A glutamine wedged between two prolines marks the binding site on this target, a DUF4440 domain-containing protein from Actinomycetes. Its loop lies beside a helix and a strand that both offer hydrophobic side chains. The complexes described here were modeled, and every outcome is a prediction drawn from them, with nothing measured.

The target sequence was: MPINDAKSLHAAWAERFNAKDLDGMLELFEQDAVFVPQPGAPTTGGETRQALSGFLELGLPINLEVRHLYLAGDVALAVADWSIAGTAADGSQVDMAGTTADVLRRGNDGWKFAIDNPLGTA

The starting design, a 75-residue minibinder, was: VGVYERFAEALKRRIRRRAERAGIPEEEYEPVFEAIDSASSSPVAFFRFAQLAWRLFRESGGDMREALEELARLR

On the binder's first helix, Phe7 nestled against that glutamine, Gln38, and the target's Pro37, Ala41, Thr43 and Ala51. Binder Arg6 paired with target Glu47 and hydrogen-bonded to the Pro42 backbone. On the binder's third helix, Pro43, Val44 and Phe47 met the target's helix, Arg48 and Gln51 reached its strand, and Trp54 lay against its loops. Every mutation was made in the binder and judged against the incumbent, the best design so far.

In trial 1, tyrosine 4 to glutamate weakened predicted binding. The tyrosine, on the first helix, had only grazed target Gln50, Ala51 and Gly54, yet the variant could not be placed reliably. A charged side chain may have suited that uncharged patch poorly.

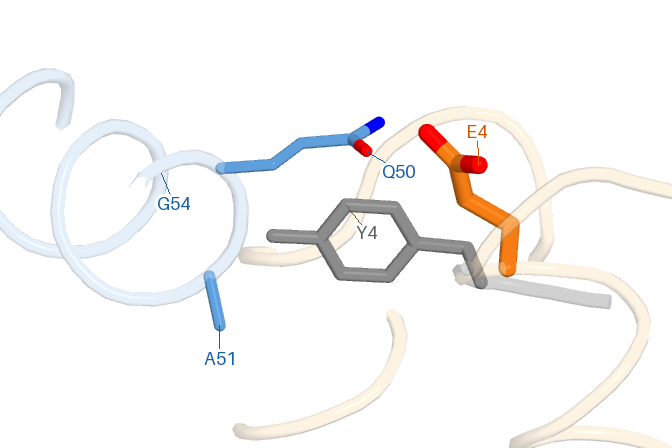
Tyrosine 4 to glutamate, with the old side chain gray, the new one orange, and target Gln50, Ala51 and Gly54 blue. In every panel, a dashed line is a polar contact in that particular model; the description keeps to bonds found in a majority of the models.

In trial 2, combining valine 44 to alanine, phenylalanine 46 to tyrosine, arginine 48 to leucine and arginine 58 to glutamate was likely a setback. Val44 had rested against target Glu57 and Leu58, and Arg48 against the target's strand from Ser92 to Val94. No dependable complex emerged, and none of these third-helix mutations could be blamed individually.

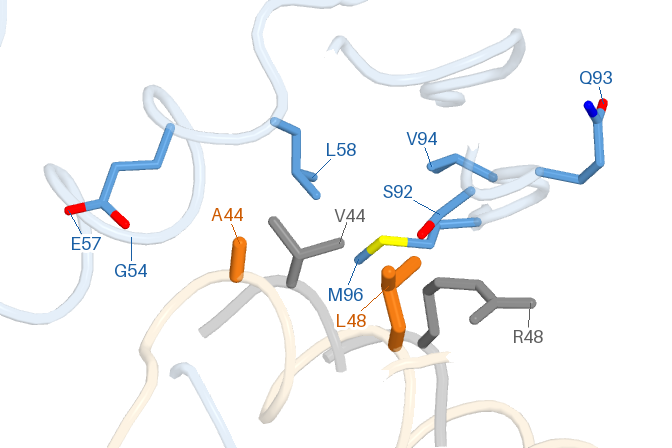
Arginine 48 to leucine and valine 44 to alanine, near target Glu57, Leu58 and Val94.

In trial 3, the binder bearing arginine 6 to glycine, phenylalanine 46 to leucine, arginine 48 to serine and alanine 50 to aspartate was predicted to stick far worse than the incumbent. Its placement became uncertain. Both arginines had hydrogen-bonded to the target's backbone, so anchors on separate helices were probably lost together.

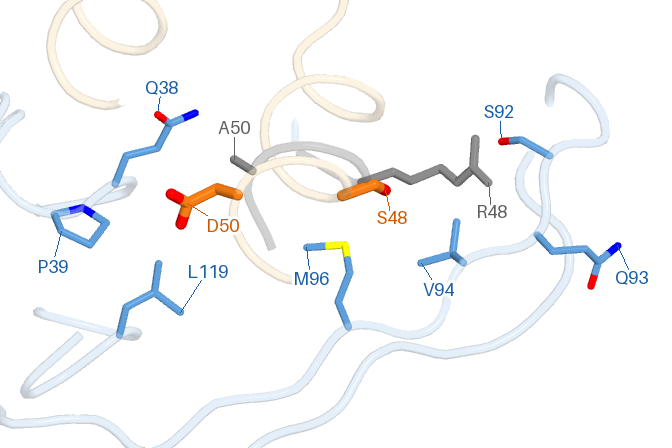
Arginine 48 to serine and alanine 50 to aspartate, near target Gln38, Gln93 and Val94.

In trial 4, phenylalanine 47 to leucine yielded a tighter predicted binder and was carried forward. The ring had contacted target Pro37, Gly54 and Phe55, whereas the leucine kept Phe55 and reached Leu58 and Met96. Binder Tyr4 also settled against target Ala51 and Gly54, hydrogen-bonding to the Ala51 backbone. The smaller, branched side chain apparently fitted better between the target's helix and strand.

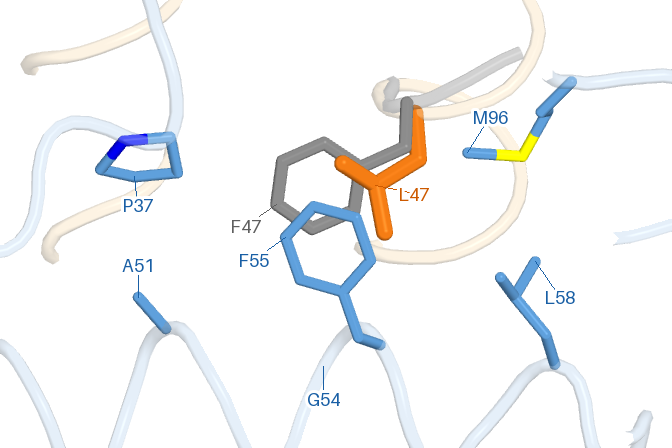
Phenylalanine 47 to leucine, among target Pro37, Phe55, Leu58 and Met96.

When proline 43 to valine was introduced in trial 5, modeled binding was weakened. The proline had touched target Gly54 and Glu57. Valine kept only Gly54, with which binder Tyr4 lost contact. Proline's rigid ring may have helped seat the start of the third helix.

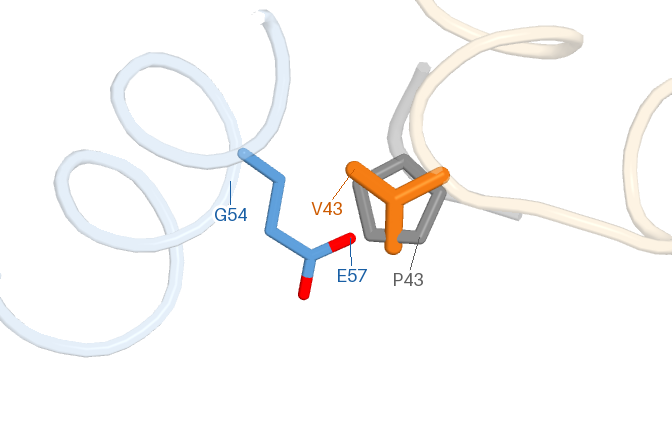
Proline 43 to valine, beside target Gly54 and Glu57.

In trial 6, tyrosine 4 to phenylalanine with phenylalanine 7 to aspartate greatly weakened predicted binding, leaving no trustworthy complex. The first mutation removed the hydroxyl available to bond with target Ala51. The second put a charge where a ring had covered the target's loop, plausibly the greater cost, though the trial did not separate them.

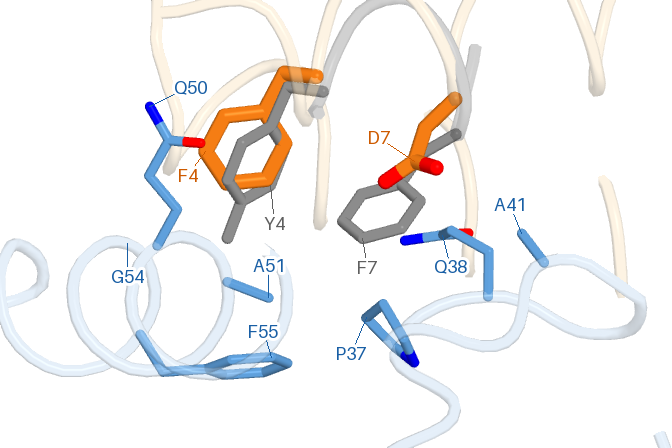
Phenylalanine 7 to aspartate and tyrosine 4 to phenylalanine, near target Pro37, Gln38 and Ala51.

In trial 7, arginine 6 to isoleucine was likely a major setback. Isoleucine could supply neither the salt bridge to target Glu47 nor the hydrogen bond to Pro42, and this mutation alone left the binder without a well-defined position.

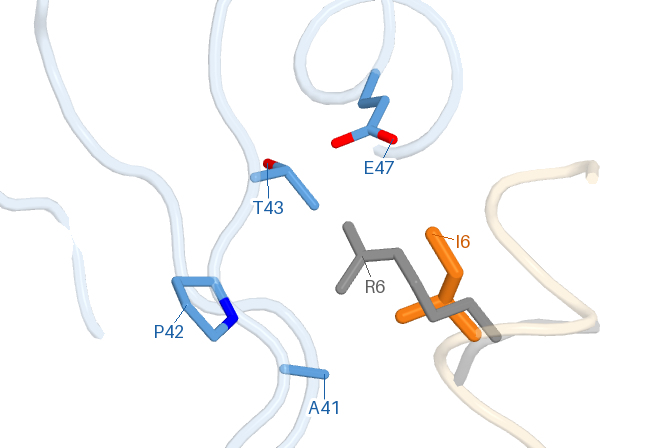
Arginine 6 to isoleucine, beside target Pro42 and Glu47.

In trial 8, the binder bearing arginine 6 to phenylalanine was expected to stick far worse than the incumbent. Again the placement was unreliable. A large ring did not stand in for arginine either, suggesting that the position needed charge and hydrogen bonding more than bulk.

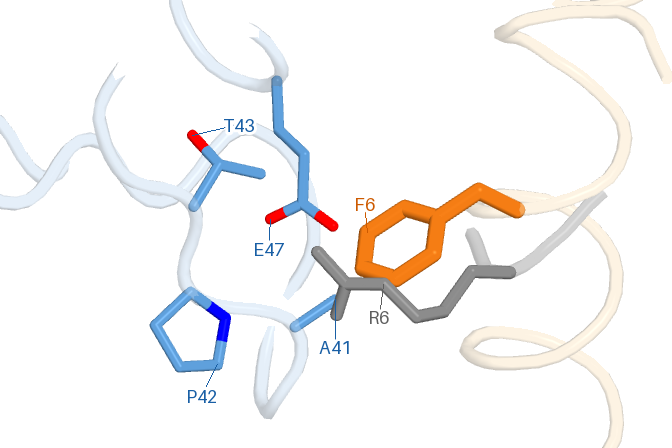
Arginine 6 to phenylalanine, beside target Pro42, Thr43 and Glu47.

In trial 9, tyrosine 4 to tryptophan with glutamine 51 to asparagine yielded a tighter modeled binder, which became the incumbent. Tryptophan still lay over target Ala51 and Gly54, though without tyrosine's hydrogen bond. Asparagine kept the contact with target Met96 and restored a bond to the Ala97 backbone seen in the starting design. Either a broad ring over small residues or a well-placed amide could have explained the gain.

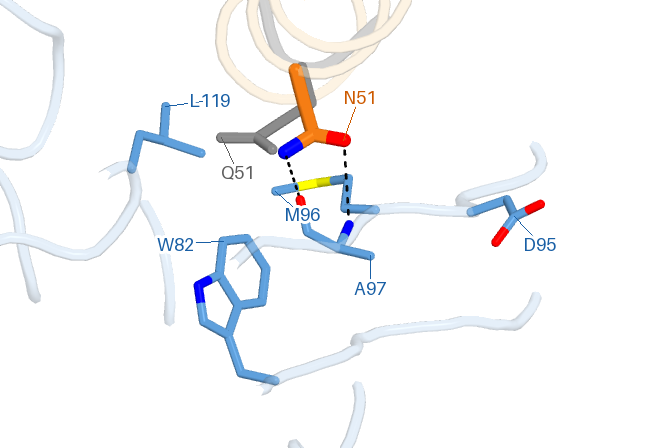
Glutamine 51 to asparagine, near target Asp95, Met96 and Ala97.

When arginine 48 to glutamine, asparagine 51 to glutamine, arginine 55 to glutamate and arginine 58 to glutamine were introduced in trial 10, predicted binding was sharply weakened. Positions 48 and 51 kept their contacts, but Glu55 lost the arginine's hydrogen bond to the backbone of target Asp95. Binder Phe46 and Trp54 also lost contacts with the target's Gln38 loop. Removing positive charges and setting an acid beside an aspartate may have been responsible.

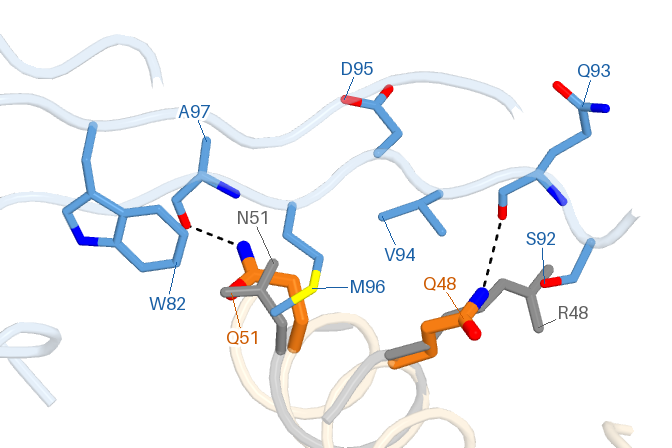
Asparagine 51 to glutamine and arginine 48 to glutamine, along target Gln93, Met96 and Ala97.

In trial 11, leucine 47 to phenylalanine, arginine 48 to proline, asparagine 51 to methionine and arginine 55 to leucine together severely weakened computed binding. No credible arrangement was found. The set undid the leucine from trial 4 and removed side chains bonded to the backbone of target Gln93, Asp95 and Ala97. A mid-helix proline may also have distorted the binder.

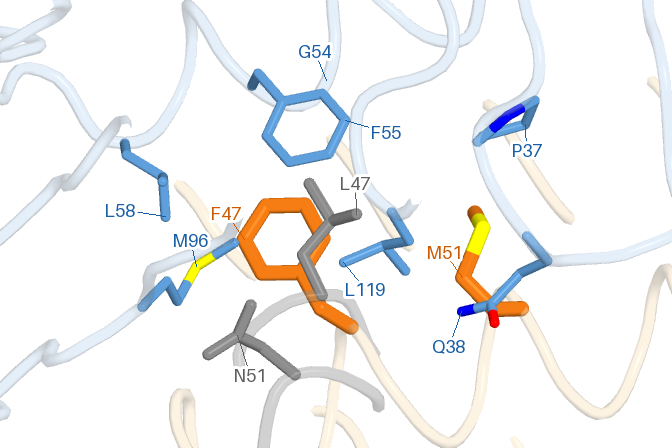
Leucine 47 to phenylalanine and asparagine 51 to methionine, near target Phe55, Leu58 and Met96.

In trial 12, phenylalanine 7 to serine with arginine 58 to leucine was likely a setback. Of the ring's broad footprint, serine retained only target Gln38, and binder Val3, Trp4 and Phe46 lost contacts too. Leu58, like the arginine, merely brushed the target's C-terminus, so the missing ring seemed the likelier cause.

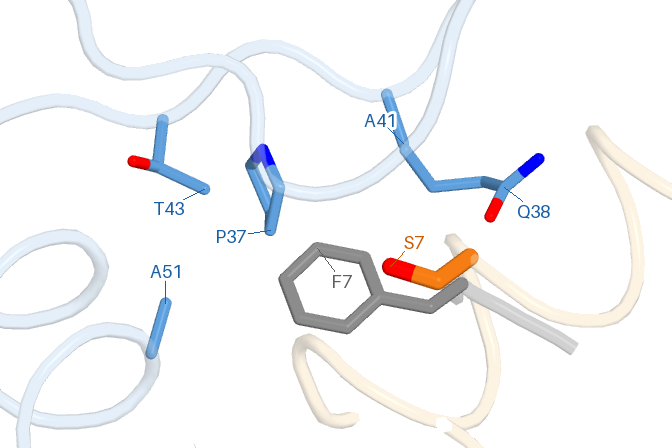
Phenylalanine 7 to serine, among target Pro37, Gln38, Ala41, Thr43 and Ala51.

In trial 13, the binder bearing alanine 22 to serine, glutamate 28 to aspartate, arginine 48 to leucine and tryptophan 54 to arginine was predicted to stick better than the incumbent, and all four mutations were kept. Positions 22 and 28 made no lasting contact before or after. Leu48 traded a hydrogen bond to the backbone of target Gln93 for hydrophobic contact with Val94 and Met96. Arg54 held only target Leu119, giving up Gln38, Pro39 and Ala122.

Elsewhere, binder Arg14 reached target Pro39, binder Leu47 regained target Leu58, and binder Asn51 moved its hydrogen bond from target Ala97 to Asp95. Better coverage of the strand's nonpolar side chains was a plausible explanation, but Leu48 was never tested alone and had also been part of the losing set in trial 2.

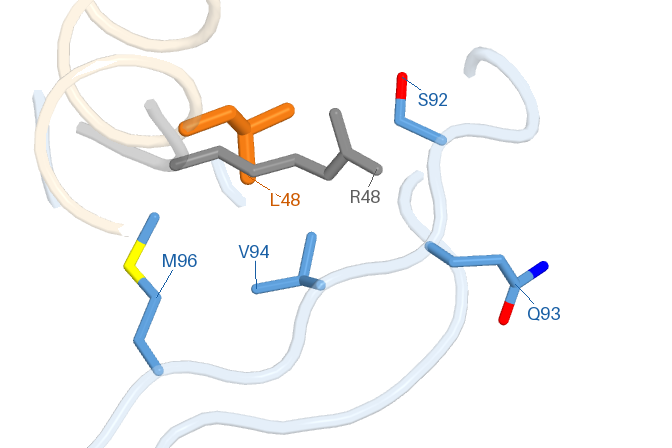
Arginine 48 to leucine, beside target Gln93, Val94 and Met96.

In trial 14, arginine 6 to isoleucine, applied to the new incumbent, yielded a looser predicted binder. The links to target Pro42 and Glu47 vanished, and isoleucine made no stable contact in their place. The penalty was milder than in trial 7, perhaps because the rest of the interface now held the binder in position.

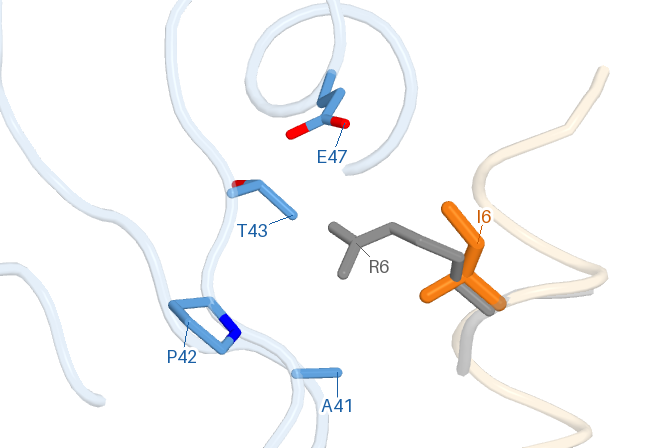
Arginine 6 to isoleucine, near target Ala41, Pro42 and Glu47.

When leucine 11 to tyrosine and arginine 55 to glutamine were introduced in trial 15, modeled binding was greatly weakened. On the first helix, tyrosine made fuller contact with target Gln38 than leucine had. Glutamine, however, lost both the salt bridge and the backbone hydrogen bond to target Asp95. As in trial 10, this pointed to binder Arg55 without isolating it.

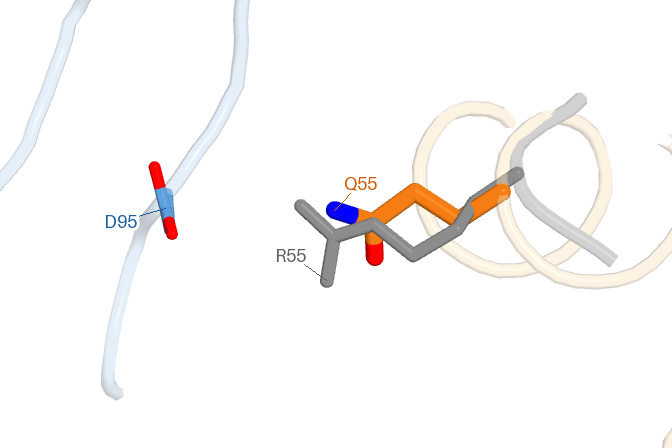
Arginine 55 to glutamine, beside target Asp95.

In trial 16, phenylalanine 7 to glutamine with arginine 54 to phenylalanine weakened predicted binding by a wide margin. Gln7 hydrogen-bonded to target Gln38 and Ala41, and Phe54 added target Pro39 and Ala122 to the contact with Leu119. Yet binder Trp4 and Pro43 slipped off target Gly54, and binder Arg6 lost its bond to target Pro42. The new contacts apparently could not replace the ring's packing at position 7.

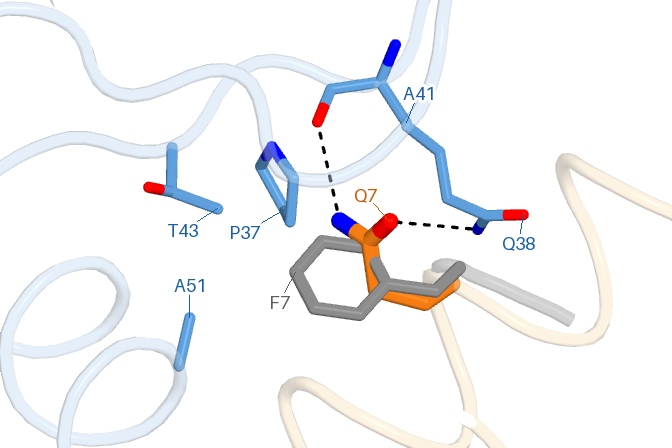
Phenylalanine 7 to glutamine, near target Pro37, Gln38 and Ala41.

In trial 17, combining phenylalanine 7 to aspartate, phenylalanine 46 to leucine, alanine 50 to valine and arginine 55 to leucine was likely a severe setback. The variant had no convincing position on the target. Binder Phe46 and Ala50 had only skimmed target Gln38, so losing the ring on the loop and the salt bridge to target Asp95 probably mattered more.

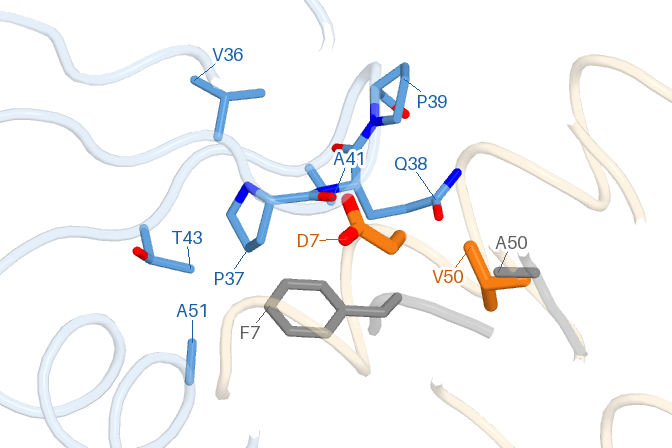
Phenylalanine 7 to aspartate and alanine 50 to valine, laid onto the incumbent's pose near target Pro37, Gln38 and Pro39.

The best design was the one from trial 13, predicted to bind far better than the start and modeled with a confident interface. It carried Leu47 from trial 4, Trp4 and Asn51 from trial 9, and Ser22, Asp28, Leu48 and Arg54 from trial 13.

Its sequence was: VGVWERFAEALKRRIRRRAERSGIPEEDYEPVFEAIDSASSSPVAFLLFANLARRLFRESGGDMREALEELARLR

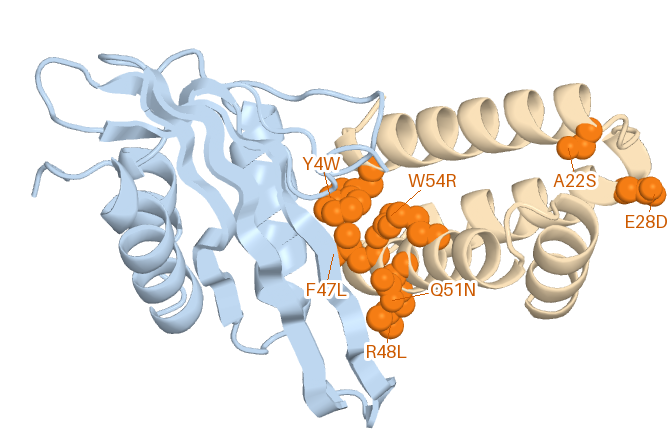
The whole final complex, with the target pale blue, the binder pale orange and side chains that differ from the start as orange spheres.

On the binder's first helix, the predictions favored a phenylalanine at position 7 against the target's Gln38 loop, an arginine at 6 for target Glu47 and Pro42, and a broad aromatic at 4 over target Ala51 and Gly54. On the third helix, they favored proline at 43 against the target's helix, leucine at 47 for target Phe55 and Leu58, and leucine at 48 for target Val94 and Met96, with asparagine at 51 and arginine at 55 engaging target Asp95. Of these preferences, those at 6, 43 and 47 rested on single mutations, and the others mainly on combinations. The predictions went against nonpolar replacements at 6, polar or charged ones at 7, an acid at 4, and every combination that gave up the arginine at 55.